Nanobody design against an actinomycete YCII-related protein

The binder, a nanobody, covered a mixed surface on a YCII-related domain-containing protein from Actinomycetes: a helix face bearing acidic and small residues, a glycine-rich strand, and a largely hydrophobic patch beside them. All structures and binding outcomes here were computed, and none was measured.

Target sequence: MPRFMGFVRMEEGIGTPPQALFDAMDAHIGERAAKGVFLDGGGLYGTEDAVNFVVRQGEVSRVDGPYAEAKEVVGGWAIMQYDTLEEAVADQREFAELHAKYWPEATVVATLRQISTGPEAPGD

Starting binder: EVQLVESGGGVVQPGGSLRLSCAASGFTFDVLVSYWYRQAAGIERELIASIYNKDIAYYVDSVKGRFTISRDNSENTMYLQMNSLRAEDTGLYYCAKRTRQPNPDVYFGQYTTYWGQGTLVTVSS

Numbering is sequential along each chain and follows no antibody scheme. At the start, binder V33, S50, Y52 and Y58 gathered around target A34 on the helix. In CDR3, binder R100 and Y111 engaged target D26, R98 paired with target D40, and Y107 and F108 lay against target V8 and M25. Each candidate was made from, and compared with, the best design so far, called the working design.

The first candidate, G to K at position 109 in CDR3, was predicted to associate with the target more readily than the starting binder. The glycine had only grazed target F22 and G43, whereas the lysine reached target D26 and formed a salt bridge. A second positive charge beside this carboxylate plausibly explained the gain. K109 entered the working design.

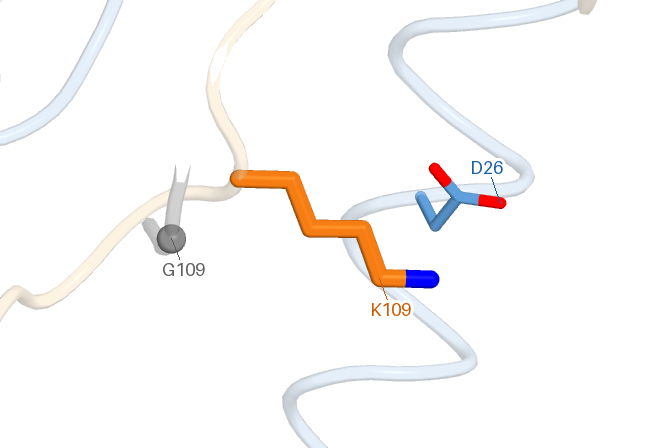
G to K at position 109 beside target D26, with the old side chain gray, the new one orange and target residues blue. The close-ups each come from a single predicted structure, whose polar contacts are dashed; the text counts only contacts that most of the models share.

Introducing Y to F at position 111 in CDR3 greatly decreased predicted affinity. The tyrosine had rested against target I29 and F38 and hydrogen-bonded to D26. The mutant could not be placed reliably on the target. Since phenylalanine keeps the ring and lacks only the hydroxyl, the bond to D26 was probably important.

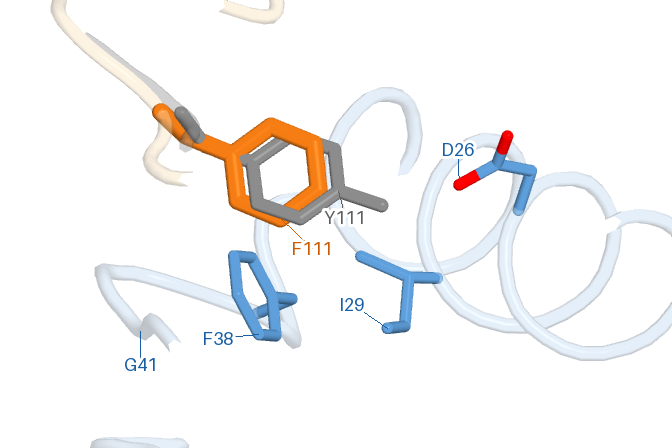
Y to F at position 111, with target D26, I29, F38 and G41.

Carrying P to R at position 102 and F to Y at position 108, both in CDR3, the binder was predicted to bind far better than the working design. Proline had made no lasting contact, while arginine lay against target F22. Y108 kept the phenylalanine's contacts with target V8, M25 and G76, exchanged G42 and F95 for M10 and G75, and hydrogen-bonded to H99, a polar partner within the hydrophobic patch. Binder N103 also gained a hydrogen bond to target Y45, and binder Y107 withdrew from target V8 and M25. The credit could not be divided between the mutations, and both were carried forward.

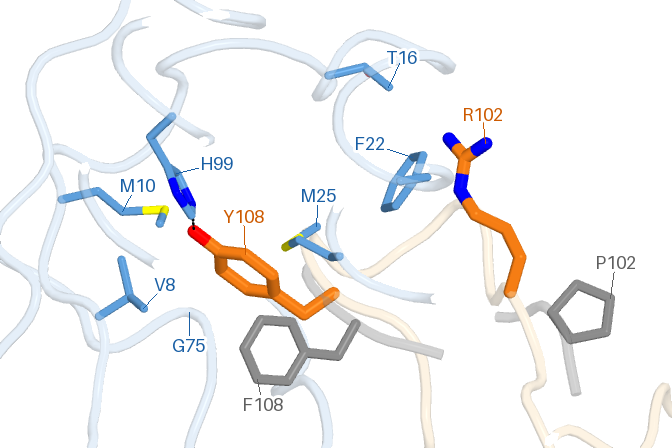
P to R at position 102 and F to Y at position 108, with target V8, M10, F22, M25 and H99.

With Y to Q at position 108, the modelled strength of binding shrank. Glutamine hydrogen-bonded to the backbone of target G42 and W77 but gave up V8, M10, M25 and the bond to H99. Although binder Y107 took over V8 and M25, the new polar contacts apparently did not repay the loss of a ring.

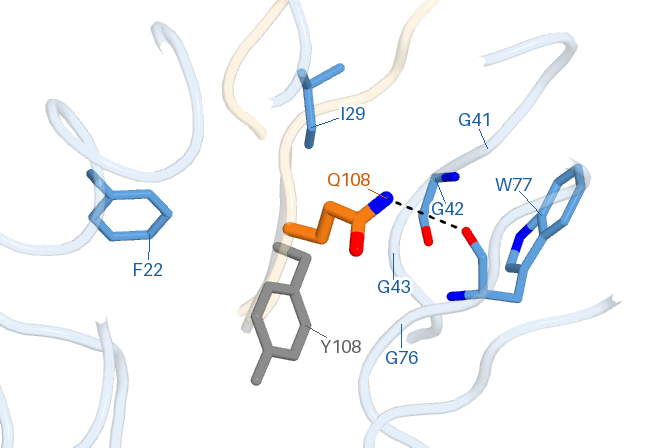
Y to Q at position 108, with target G42, G76 and W77.

The complex with a binder bearing Y to A at position 107 and Y to I at position 108 was predicted to be much looser. Alanine touched target M10 and P17 but lost I14, G75 and a hydrogen bond to the G13 backbone. Isoleucine kept target M25 and G76 but lost V8, M10 and H99. Smaller aliphatic side chains probably covered this patch too thinly.

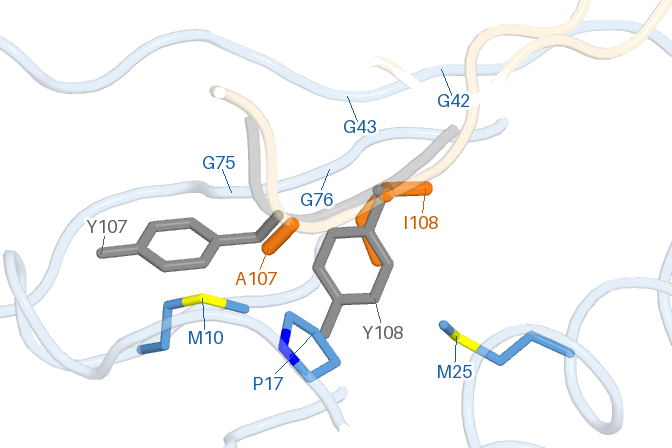
Y to A at position 107 and Y to I at position 108, with target M10, P17, M25 and G76.

A candidate with Y to D at position 58 in CDR2 and N to K at position 103 in CDR3 was expected to associate far less readily. Binder Y58 had leaned on target A34 and K35, and N103 had hydrogen-bonded to target Y45. No dependable complex emerged, so this candidate could not show which change did the harm.

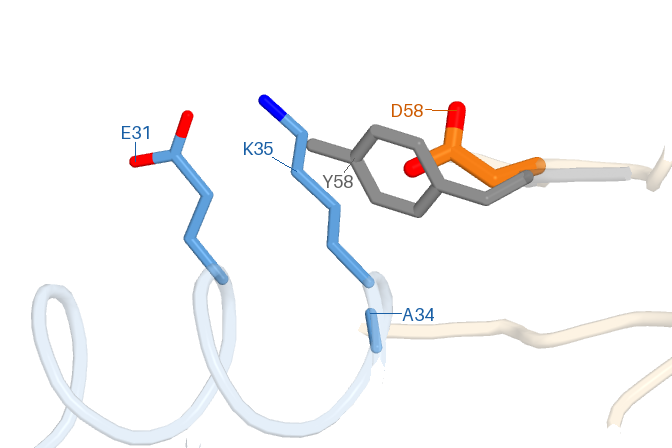
Y to D at position 58, with target E31, A34 and K35.

Introducing Y to Q at position 58 and R to L at position 102 decreased computed affinity. Glutamine only brushed target A34 and K35, leucine did not keep the arginine's hold on target F22, and binder N103 lost its bond to target Y45. Reduced packing at either site could have accounted for the decline.

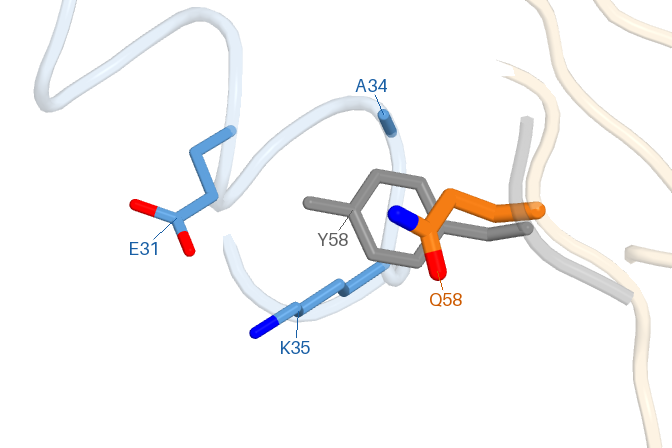
Y to Q at position 58, with target E31, A34 and K35.

Carrying Y to D at position 58 alone, the binder was predicted to bind far worse, again without a trustworthy placement. This mutation was therefore damaging even with N103 intact. Aspartate probably could not replace the ring's broad contact with target A34 and K35, and nearby target E31 may have repelled it.

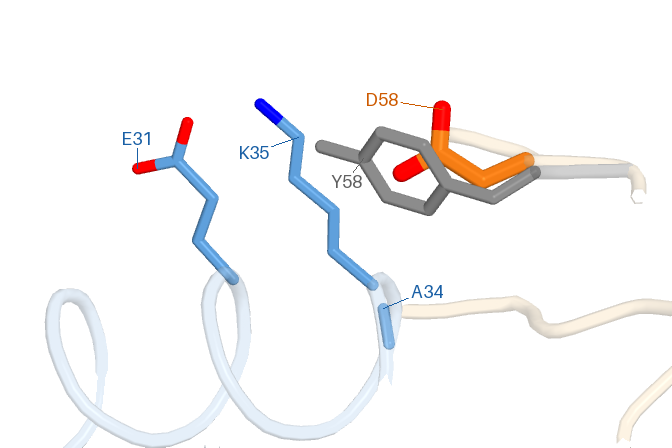
The single mutation Y to D at position 58, near target E31, A34 and K35.

For the candidate with R to N at position 100 and Y to V at position 111, predicted binding strength fell sharply, and the bound arrangement was uncertain. Both original side chains had engaged target D26, the arginine by a salt bridge and the tyrosine by a hydrogen bond. Losing these partners, along with the ring against target I29 and F38, was a plausible cause.

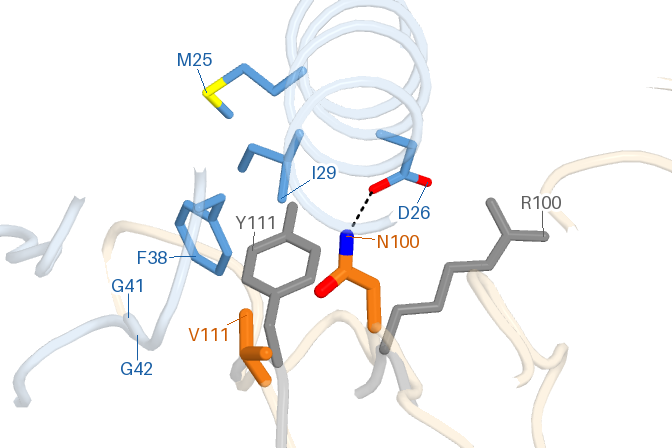
R to N at position 100 and Y to V at position 111, with target D26, I29 and F38.

With Y to S at position 52 in CDR2, the complex was modelled as much looser. The tyrosine had covered target G30 and E31, while serine made no persistent contact. Glycine leaves a helix surface open for a ring to lie on, and serine was presumably too short to reach it. A salt bridge regained between binder R98 and target D40 did not make up the difference.

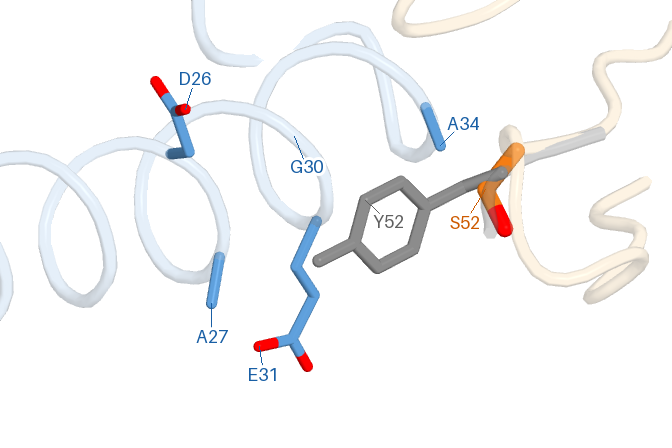
Y to S at position 52, with target A27, G30, E31 and A34.

A candidate combining N to Y at position 103 with Y to W at position 108 was predicted to associate less readily. Y103 merely skimmed target Y45, where asparagine had formed a hydrogen bond. Tryptophan reached target I29, W77, A78 and F95 but left V8, M10 and H99, while binder Y107 picked up V8 and H99. Either the lost bond at position 103 or the rearrangement around the larger ring may have been responsible.

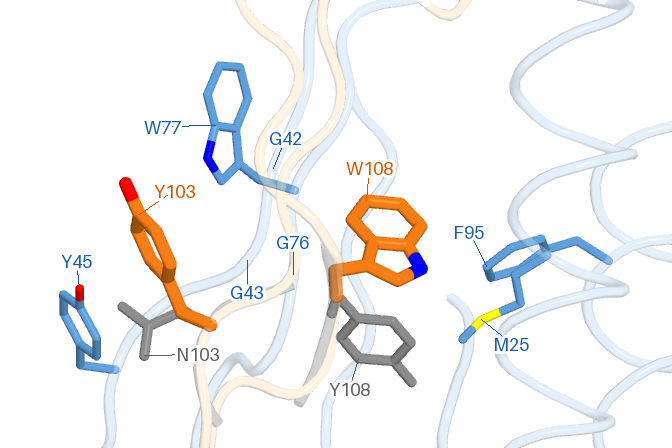
N to Y at position 103 and Y to W at position 108, with target M25, Y45, W77 and F95.

Introducing R to H at position 100 and K to F at position 109 greatly lowered predicted affinity and left no credible bound structure. Both original residues had formed salt bridges with target D26. Histidine is mostly neutral and phenylalanine is uncharged, so the acid probably lost both its counter-charges.

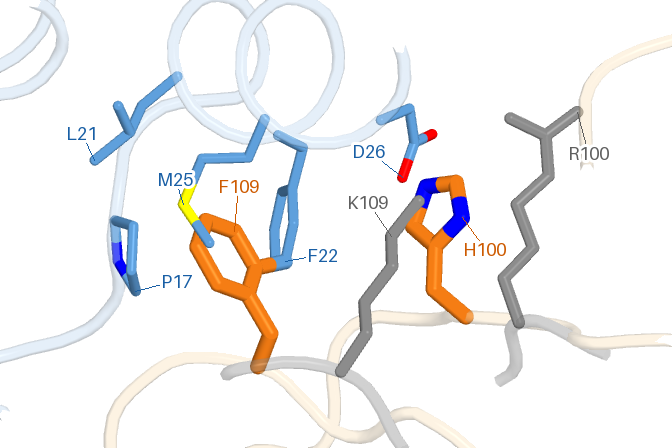
R to H at position 100 and K to F at position 109, with target F22, M25 and D26.

Carrying R to A at position 98 and Q to L at position 110, both in CDR3, the binder bound far worse in the prediction. Alanine lost the arginine's contact with target F38 and its hydrogen bond to the L39 backbone. Glutamine had lain against target G42 and bonded to the G43 backbone, whereas leucine hardly met the strand. The backbone bond between binder K109 and target G43 also disappeared, suggesting a weakened grip along the strand.

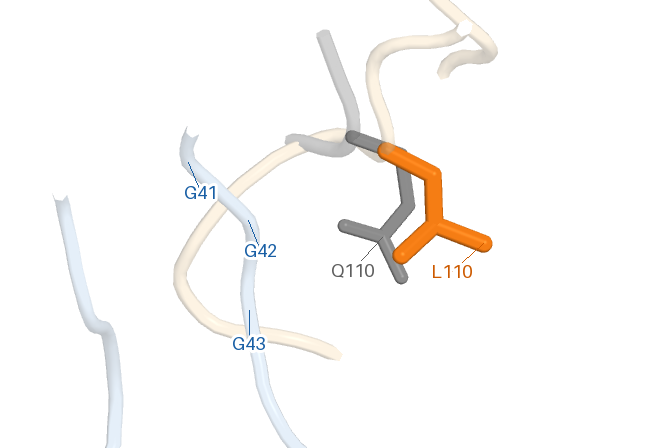
Q to L at position 110, with target G41, G42 and G43.

With Y to F at position 108 and Q to S at position 110, computed binding strength dropped steeply. Phenylalanine kept target V8 and M25 but could not bond to H99, which binder Y107 took over. Serine held no stable contact, and the backbone bonds from binder K109 and Y111 to target G43 and G41 were lost. This again suggested that Q110 supported the strand pairing, though its effect was not isolated.

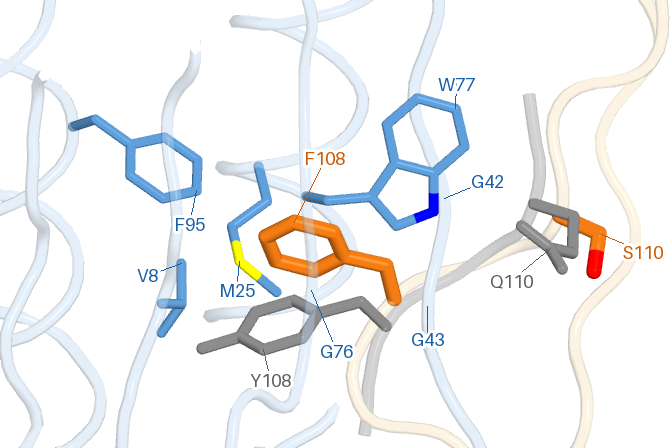
Y to F at position 108 and Q to S at position 110, with target V8, M25, G42 and G43.

The complex with a binder bearing R to L at position 98 and V to A at position 106 was predicted to be tighter. Leucine gave up the bond to the target L39 backbone but stayed against F38, a suitable nonpolar partner. Alanine kept target Y45 and released G43 and L44, while binder Y107 and Y111 gained contacts with target G46 and G41, respectively. The loop may have settled closer, but the contacts did not clearly explain the gain. Both mutations were kept.

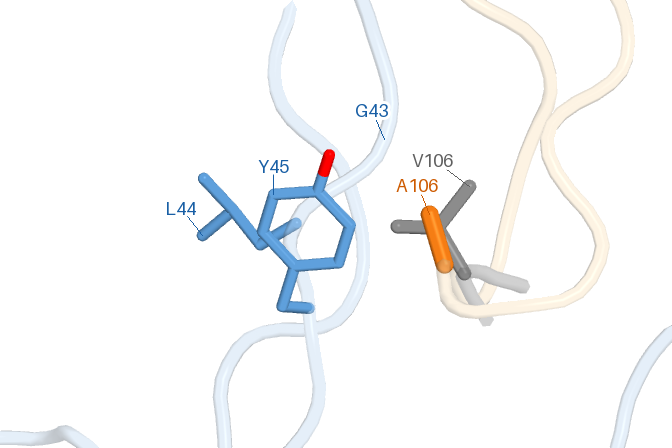
V to A at position 106, with target G43, L44 and Y45.

That candidate was the best overall, with a confidently modelled interface and far better predicted binding than the starting binder. It differed from the start by L98, R102, A106, Y108 and K109.

Final binder: EVQLVESGGGVVQPGGSLRLSCAASGFTFDVLVSYWYRQAAGIERELIASIYNKDIAYYVDSVKGRFTISRDNSENTMYLQMNSLRAEDTGLYYCAKLTRQRNPDAYYKQYTTYWGQGTLVTVSS

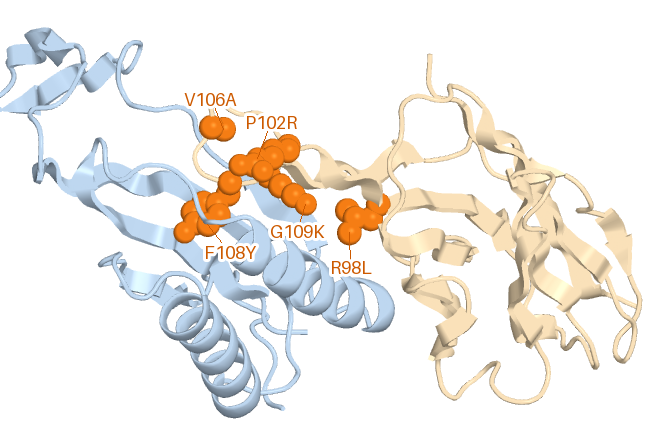
The whole final complex, with the target pale blue, the binder pale orange and side chains that differ from the start as orange spheres.

The predictions favored a binder that surrounded target D26 with positive side chains at positions 100 and 109 and a tyrosine hydroxyl at 111. Further along the helix, they favored tyrosines at binder positions 52 and 58, lying over target G30 and A34. Single mutations supported these choices at 52, 58, 109 and 111.

On the hydrophobic patch, the preferred arrangement had tyrosines at binder positions 107 and 108, the latter reaching target H99. Paired mutations gave less direct support for arginine at 102 against target F22, glutamine at 110 beside the glycine-rich strand, leucine at 98 against target F38, and a small residue at 106. The predictions argued against removing the binder's charges or hydroxyl around target D26, replacing the rings at 52, 58 or 108 with smaller polar side chains, and disturbing the backbone pairing with target G41 and G43.